Designing a minibinder for ribosome hibernation promoting factor

The target is ribosome hibernation promoting factor from Planctomycetota.

Target sequence: MQVIVSARHGQLSAATQERVTEKVEKLRRFFDRITRIEVTVNLENREAPNVEVCVSAEHTSDFVASDTGELSAALDSVIHKLEQQLRKHKEKIQDGHRKPGRKQLEPPSVGDTGDDGEAEQ

Starting binder sequence: GIPPTLIVLANPNVLGVFVDVDEPVSEEERRRIVREVLESGEYEVAPATPEELRILQEVARRHGYVMLAVLRRKR

Backbone model:
């Protein structure tokens, strides 16, 4: 698994880059087919950086999320958005593989907050 | 000229110094930007392996970045 951290319009300290890398590597716990994680931090507004994370995995489209705000908080928010996307994707694969009727499923109520799941594009 | 954007791509041991401008960067401006990064004391000029260079060039190509230098974290 490859992790790339980019900073635009500024630079991150070595300690910050290391912490960002550690945080995003935990996404592999949610989906072990991840092959690449690319973090882009835009420091054009240093008081409210934009953080975008793109997760690439085997045989699927990339997962992307972004947020703006204080770096640590923005990163945590993006990671949570990606965790939701990865979990939803994993459940879809497992349901379709393990038992029938998973596609017409009724119980998606818990895993899908409905409105937010599709809006981040 | 226009202030360039410094984009740092981290591989645990290799740092690329990039800018995302459409215009050519003068040699004087390139040296100034690289000097500012080196002033932190965290990096040093170091050769990249072919694999590391390929990764950095791929990122530059995908995002339209111009690579100014390759540095290495001192530790």
């Amino acid at each position: 698994m490859q992790v790339i951290v980019s900073a635009r319009h500024g630079q991150l300290s070595a300690a910050t880059q290391e912490r960002v890398t550690e945080k995003v590597e935990k996404l592999r716990r949610f989906f072990d087919r991840i092959t690449r994680i690319e973090v882009t931090v835009n420091l054009e507004n240093r008081e409210a950086p934009n953080v975008e994370v793109c997760v690439s995995a085997e045989h699927t489209s990339d997962f992307v999320a972004s947020d703006t705000g204080e770096l640590s908080a923005a990163l945590d928010s993006v990671i949570h958005k990606l965790e939701q996307q990865l979990r939803k994707h994993k459940e879809k694969i497992q349901d379709g593989h393990r038992k029938p009727g998973r596609k017409q499923l009724e119980p998606p109520s818990v895993g899908d907050t409905g409105d937010d799941g599709e809006a981040e594009q | 000229g226009i202030p360039p954007t410094l984009i740092v791509l981290a591989n645990p041991n290799v740092l690329g110094v990039f800018v995302d401008v459409d215009e050519p960067v003068s040699e004087e401006e390139r040296r100034r930007i690289v000097r500012e990064v080196l002033e932190s004391g965290e990096y040093e000029v170091a050769p990249a392996t072919p694999e590391e260079l390929r990764i950095l060039q791929e990122v530059a190509r995908r995002h339209g970045y111009v690579m100014l230098a390759v540095l290495r974290r001192k530790r």

All structures and outcomes here are computed predictions, and none has been checked by experiment.

1. What happens when the binder takes Val8His in its first strand, Glu42His in a loop and Arg73Ser in its fourth strand? Computed binding goes down. Neither this variant nor the starting design can be placed reliably on the target, so contacts cannot explain the difference. The starting design remains the best design so far.

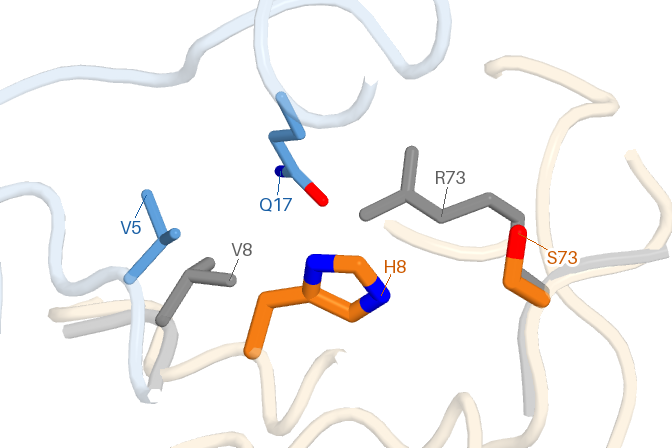
Val8His and Arg73Ser near target Val5 and Gln17, with the old binder laid onto the new pose, old side chains in gray, new ones in orange and target residues in blue. Only one of the repeated predictions is pictured each time, with dashes for its possible hydrogen bonds; some don't hold up in repeat predictions, and the text doesn't count them.

2. How does the binder fare with Leu6Met in a loop, Val8Leu in the first strand and His63Lys in the second helix? It ranks better, and all three swaps are kept. A defined pose emerges, in which Met6 grazes target Ala7, Leu8 grazes target Val5, and Lys63 just reaches target Glu38 and Thr40. A positive lysine plausibly suits the nearby glutamate, but the contacts are light and no swap can take the credit alone.

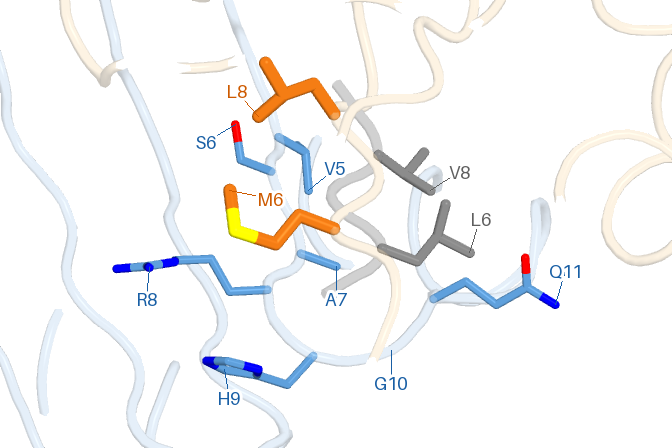
Leu6Met and Val8Leu beside the target stretch from Val5 to Gln11.

3. What follows from Asn11Glu in the first strand and Arg62Tyr in the second helix? The modelled interaction gets weaker, and the pose becomes uncertain. Asn11 has no regular partner, whereas Arg62 forms a salt bridge with target Glu38 despite lying near the positive target Arg36. Tyrosine removes both the attraction and the repulsion. The bridge may matter more, although Glu11 could also be responsible.

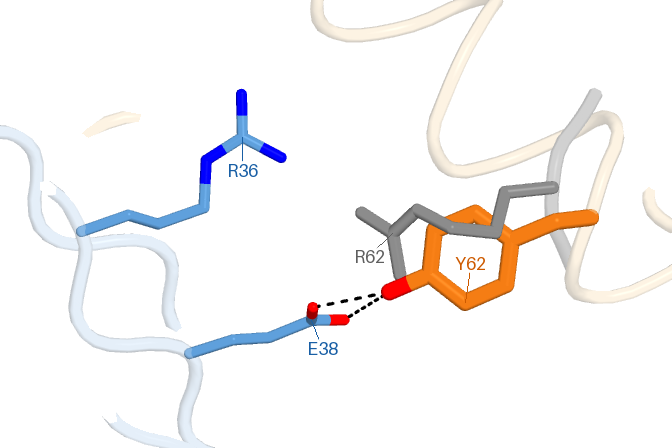
Arg62Tyr with target Arg36 and Glu38.

4. Do Leu8Val, Tyr43Phe in the third strand and Ile55Gln in the second helix help or hurt? The variant ranks far worse and has no dependable placement. Before the swaps, Leu8 lightly contacts target Val5, Tyr43 skims target Ala14 and Gln17, and Ile55 brushes target Gln2 and Ile4. A shorter side chain at 8 and a polar one at 55 may cover the target's nonpolar strand residues less well.

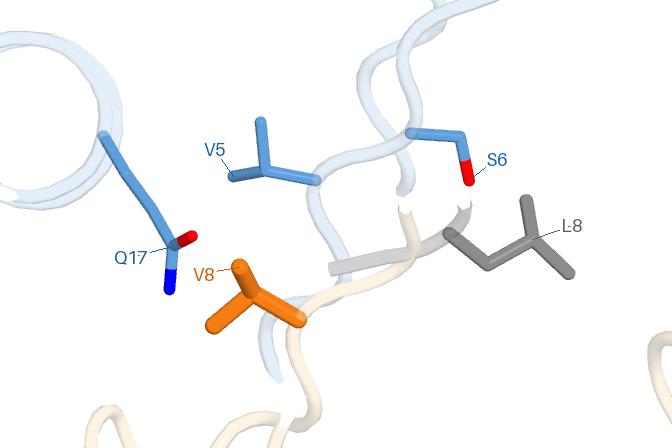
Leu8Val, overlaid on the earlier pose, with target Val5, Ser6 and Gln17.

5. What is the effect of the loop swap Thr5Ser together with Arg73Gly? The pair is predicted to impair binding, and it leaves the pose unresolved. Thr5 has no consistent contact at this stage, but Arg73 rests against target Ala14 and Glu18 and forms a salt bridge with the latter. Glycine offers that target helix no side chain and generally favors strands poorly, making it the likelier cause.

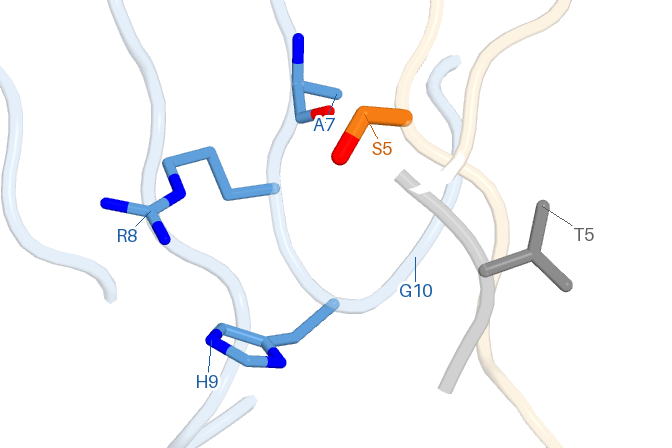
Thr5Ser, overlaid on the earlier pose, with target Ala7, Arg8, His9 and Gly10.

6. Where does Asn11Val, combined with Tyr65Glu in the fourth strand, leave the design? Computed binding goes down sharply. Asn11 has no lasting contact to lose, while Tyr65 lightly meets target Arg8. Glutamate might seem a natural partner for that arginine, but the variant yields no trustworthy pose in which to check. Losing the aromatic ring may matter, though the contacts do not explain so large a fall.

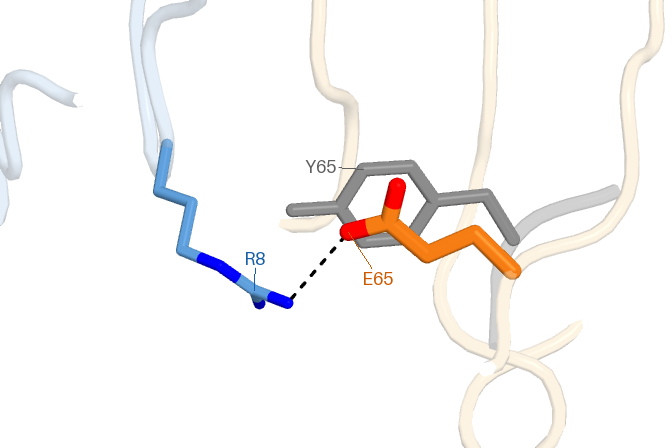
Tyr65Glu beside target Arg8.

7. What if Glu42Lys joins Glu58Lys and Val59Thr, the latter two in the second helix? The variant ranks worse and no longer settles on the target. In the best design so far, Glu42 hydrogen bonds to the backbone of target Ala14, Glu58 forms a salt bridge with target Arg36, and Val59 grazes target Ile4 and Glu38. Lysine would be expected to repel that arginine, but any of the swaps could contribute.

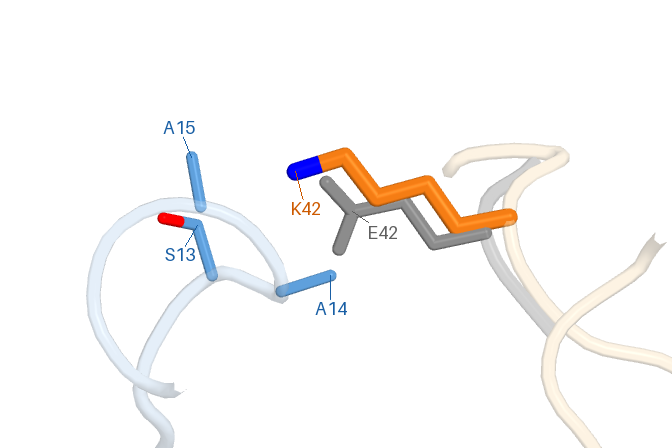
Glu42Lys, overlaid on the earlier pose, with target Ser13, Ala14 and Ala15.

8. What do the neighboring first-strand swaps Leu9Ile and Ala10Tyr do? The modelled interaction gets much stronger, and both are carried forward. Where Ala10 has no regular contact, Tyr10 pairs its backbone with target Val5, lies against target Val5, Leu12 and Gln17, and hydrogen bonds to the Leu12 backbone. Ile9 retains the light contact with target Ile4 and also brushes Val5 and Ser6. The pose shifts, bringing binder Thr5 against target His9, while Met6 pairs with the His9 backbone and rests on target Gly10. Tyrosine's ring and hydroxyl appear well suited to this partly nonpolar patch, though the two swaps are not separated.

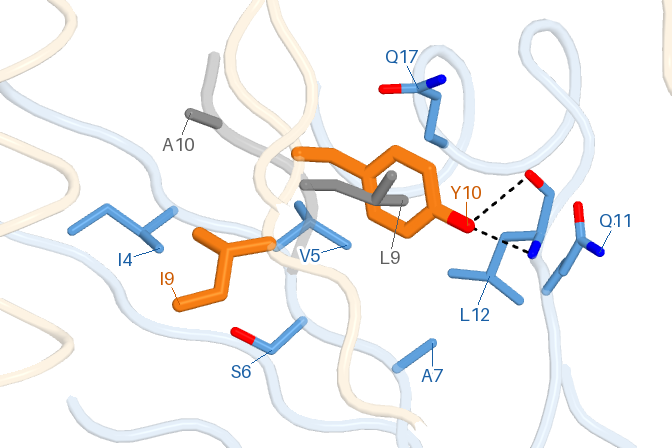
Ala10Tyr and Leu9Ile with target Ile4 to Ala7, Gln11, Leu12 and Gln17.

9. How do Leu8Phe, Ile55Lys and Arg73Lys compare with the best design so far? They rank far worse, with no reliable pose. Beforehand, Leu8 pairs its backbone with target Ala7 and leans on Gln11, Ile55 grazes target Gln2, and Arg73 forms a salt bridge with target Glu18. Lysine preserves the charge at 73, so the cost may lie in its different shape, the bulk at 8 or the new charge at 55.

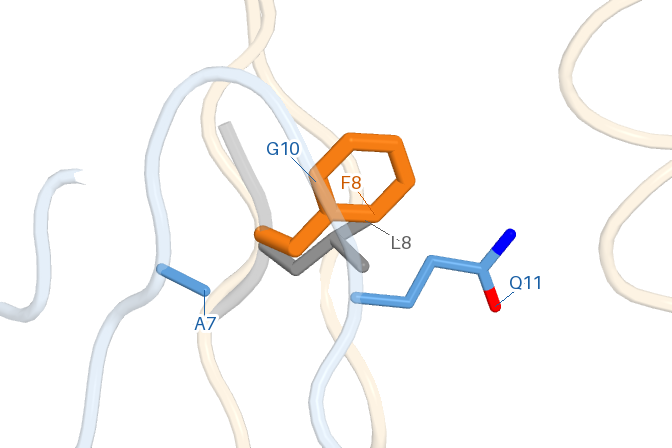
Leu8Phe, overlaid on the earlier pose, with target Ala7, Gly10 and Gln11.

10. What comes of Thr5Ile, Tyr10Ile and, in the first helix, Val37Thr? Computed binding drops steeply, and the binder's placement becomes unclear. The replaced Thr5 lies against target Arg8 and His9, and Val37 only skims target Gln11. Isoleucine at 10 suits a strand, but it lacks the ring that covers target Val5, Leu12 and Gln17 and has no hydroxyl for hydrogen bonding. That loss is a plausible cause, though it is not isolated.

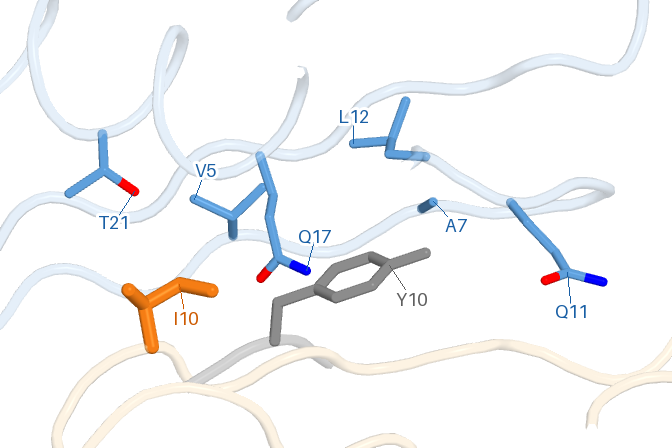
Tyr10Ile, overlaid on the earlier pose, with target Val5, Ala7, Gln11, Leu12, Gln17 and Thr21.

11. Which way do Leu8Ile and Tyr10Ala move the prediction? They are predicted to impair binding severely, and no clear pose remains. Alanine is too small to span the patch around target Leu12, while isoleucine changes the branching of the side chain beside target Gln11. Together with the previous variant, this suggests that Tyr10 is an anchor, although each removal comes with other swaps.

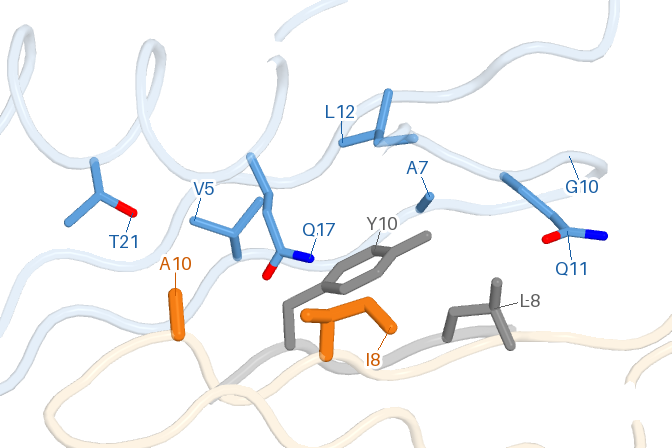
Tyr10Ala and Leu8Ile, overlaid on the earlier pose, with target residues including Val5, Gln11, Leu12 and Gln17.

12. What does Asn11Tyr do by itself? Computed binding goes up, and the swap is kept. Unlike asparagine, Tyr11 sits against target Ile4, probably because a broad ring suits that nonpolar strand residue. Binder Arg73 gains a hydrogen bond to target Gln17 but loses its salt bridge to Glu18. The bond from Glu42 to target Ala14 and the bridge from Lys63 to target Glu38 also go. One swap can therefore bring a net gain while disturbing polar contacts elsewhere.

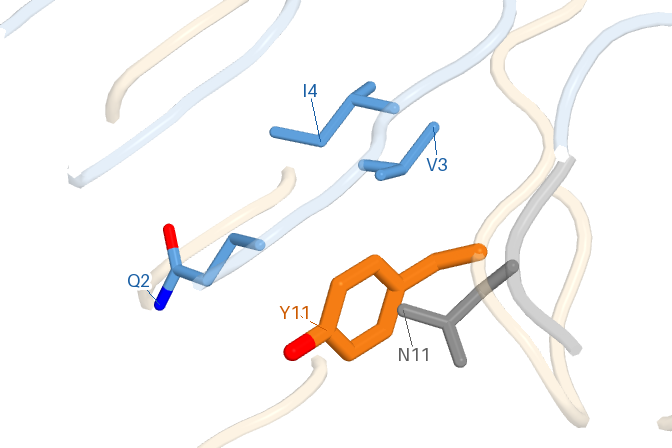
Asn11Tyr with target Gln2, Val3 and Ile4.

13. How does the design respond to Ile7Tyr and Tyr11Thr, both in the first strand? The modelled interaction gets much weaker. Tyr7 lies against target Arg8 as isoleucine does, but Thr11 loses the contact with target Ile4. Binder Asp20 and Tyr65 lose their polar links to Arg8, and Met6 leaves target Gly10, although Ile9 settles onto target Ser6. Threonine may be too short, and the larger residue at 7 may disturb the arginine's other partners.

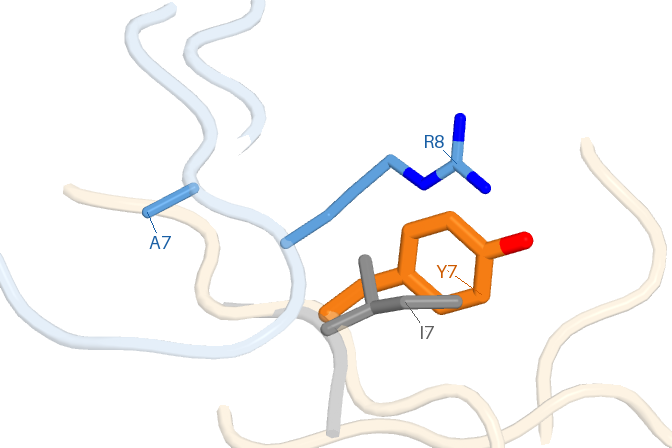
Ile7Tyr beside target Ala7 and Arg8.

14. What results from Leu8Tyr, Ile9Ser and Tyr65Glu? The variant ranks worse despite several new contacts. Tyr8 keeps the backbone pairing with target Ala7 and covers Gly10 as well as Gln11, Ser9 hydrogen bonds to target Ser6, and Glu65 turns a hydrogen bond with target Arg8 into a salt bridge. Binder Tyr11 and Ile55 also meet target Gln2, while Met6 loses Gly10. These contacts do not readily explain the decline, and they show that added polar bonds need not help.

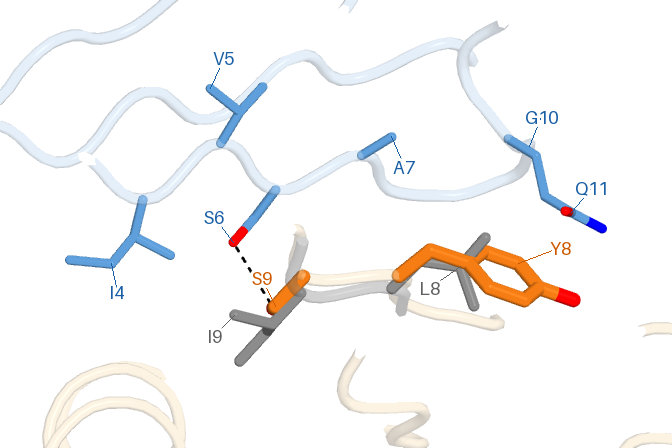
Leu8Tyr and Ile9Ser with target Ile4 to Ala7, Gly10 and Gln11.

15. What about Asp20Arg in the second strand, along with Lys63His? Computed binding goes down. Asp20 forms a salt bridge with target Arg8, whereas Arg20 finds no stable partner, as might be expected of like charges. His63 still grazes target Glu38 but no longer reaches Thr40 or Glu52. Binder Thr5 and Met6 also release the target loop at His9 and Gly10, and new packing by binder Ile2 and Ile7 apparently fails to compensate.

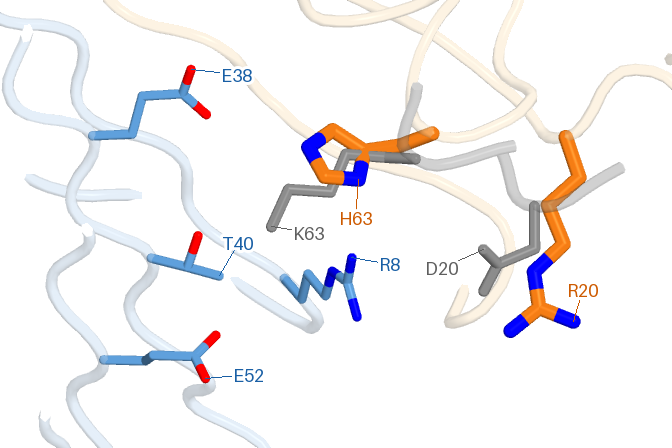
Lys63His and Asp20Arg with target Arg8, Glu38, Thr40 and Glu52.

16. What changes with the loop swap Pro12Glu and with Asp20Glu? The pair is predicted to improve binding and enters the best design so far. Glu12 just reaches target Gln17, where proline has no regular contact, and Glu20 preserves the salt bridge with target Arg8. Tyr11 moves from target Ile4 to Gln2, Glu42 regains its hold on target Ala14, and Arg73 loses its hydrogen bond to Gln17. A longer acid at 20 or a freer backbone at 12 could account for the gain.

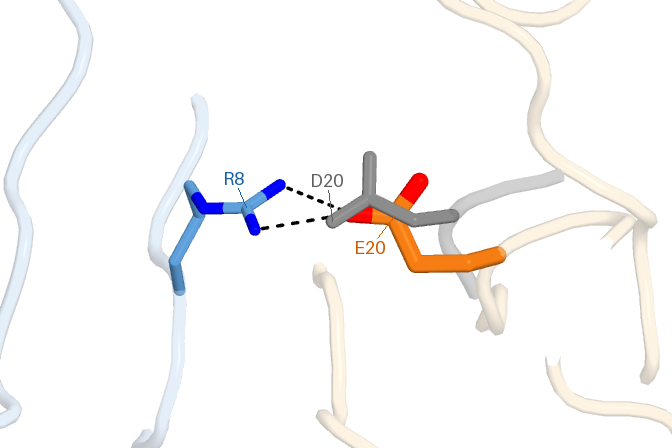
Asp20Glu beside target Arg8.

17. How does a variant carrying Tyr11Glu and Val37Ile rank? It ranks far worse and cannot be placed with confidence. Val37 has only a glancing contact with target Gln11, and isoleucine is a modest change. Replacing the ring that lies against target Gln2 with a charged group seems the likelier cause, in line with the gain from Asn11Tyr alone.

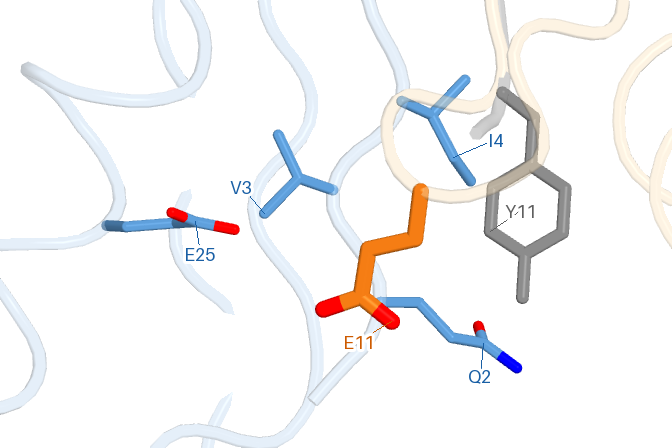
Tyr11Glu, overlaid on the earlier pose, with target Gln2, Val3, Ile4 and Glu25.

18. What do Glu42His and Glu58Gln do together? The modelled interaction gets weaker. His42 loses both the packing and the backbone hydrogen bond at target Ala14, and neutral Gln58 merely brushes target Arg36 in place of a salt bridge. Binder Tyr43 gains a hydrogen bond to target Gln17, while Arg73 stops packing against Glu18. Target Ala14 begins a helix, where exposed backbone amides often welcome a negative charge, so both acids may be useful.

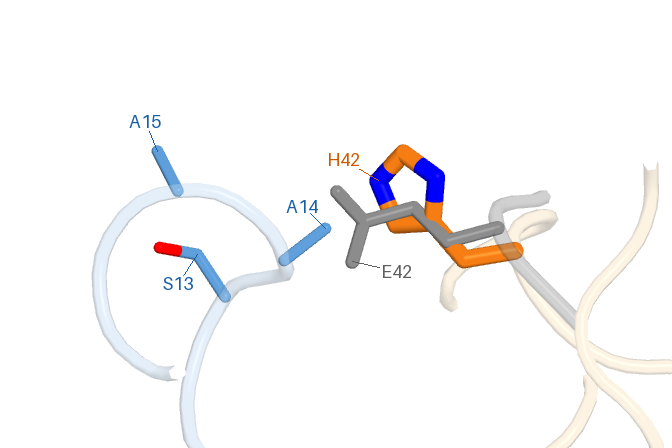
Glu42His with target Ser13, Ala14 and Ala15.

19. What is the outcome of Glu42Ser, Glu58Ile and Arg62Gly? Computed binding goes down a long way. Ser42 only skims target Ala14, Ile58 grazes target Arg36 without a charge to pair with it, and Gly62 gives up the salt bridge to target Glu38. Met6 also loses target Gly10. The missing charged contacts probably add up, and glycine may loosen the second helix as well.

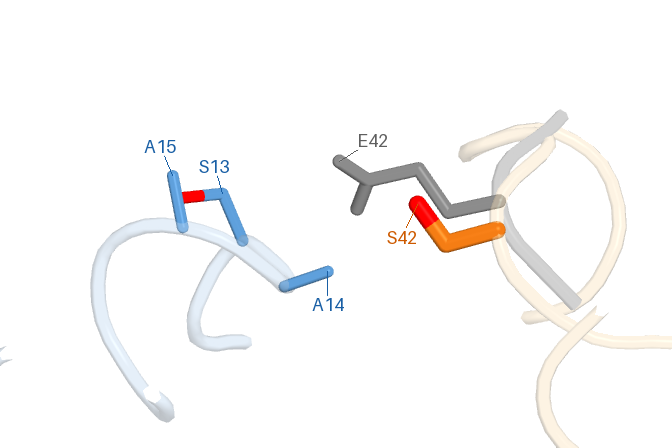
Glu42Ser with target Ser13, Ala14 and Ala15.

The best design overall is variant 16, which ranks far better than the start and has a confidently predicted interface. It carries Leu6Met, Val8Leu, Leu9Ile, Ala10Tyr, Asn11Tyr, Pro12Glu, Asp20Glu and His63Lys.

Final binder sequence: GIPPTMILIYYENVLGVFVEVDEPVSEEERRRIVREVLESGEYEVAPATPEELRILQEVARRKGYVMLAVLRRKR

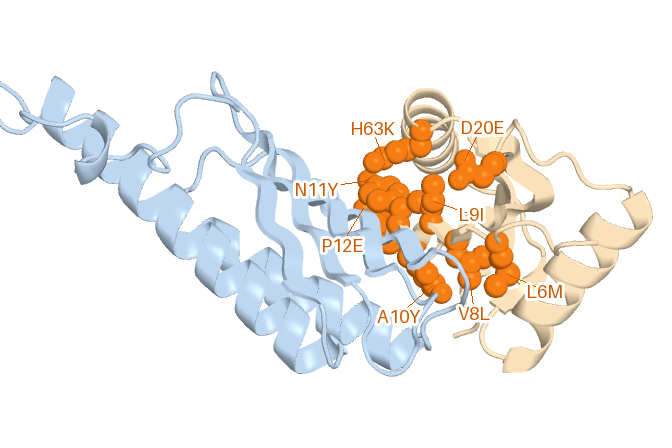
The whole final complex, with the target in pale blue, the binder in pale orange and side chains that differ from the start as orange spheres.

The predictions favor a binder that runs its first strand and the preceding loop alongside the target, pairing the backbones of Met6, Leu8 and Tyr10 with target His9, Ala7 and Val5. Along this stretch they favor leucine at 8 against target Gln11, tyrosine at 10 over target Val5, Leu12 and Gln17, and another tyrosine at 11 near target Gln2 and Ile4. Only Asn11Tyr is tested alone, so the other preferences are inferred from combined swaps.

Around that strand, the predictions favor complementary charges: acids at binder positions 20 and 58 for target Arg8 and Arg36, and arginines at 62 and 73 for target Glu38 and Glu18. Glu42 meets the start of the target helix at Ala14, and the nonpolar Ile55 and Val59 cover target Ile4. Thr5 rests on target His9, and Tyr65 hydrogen bonds to target Arg8.

The changes to avoid, on these predictions, are replacing the tyrosines at 10 and 11 with smaller or charged residues, neutralizing or reversing the paired charges, and putting polar side chains at 9, 55 or 59. A new hydrogen bond or salt bridge is not enough by itself to make a design rank better.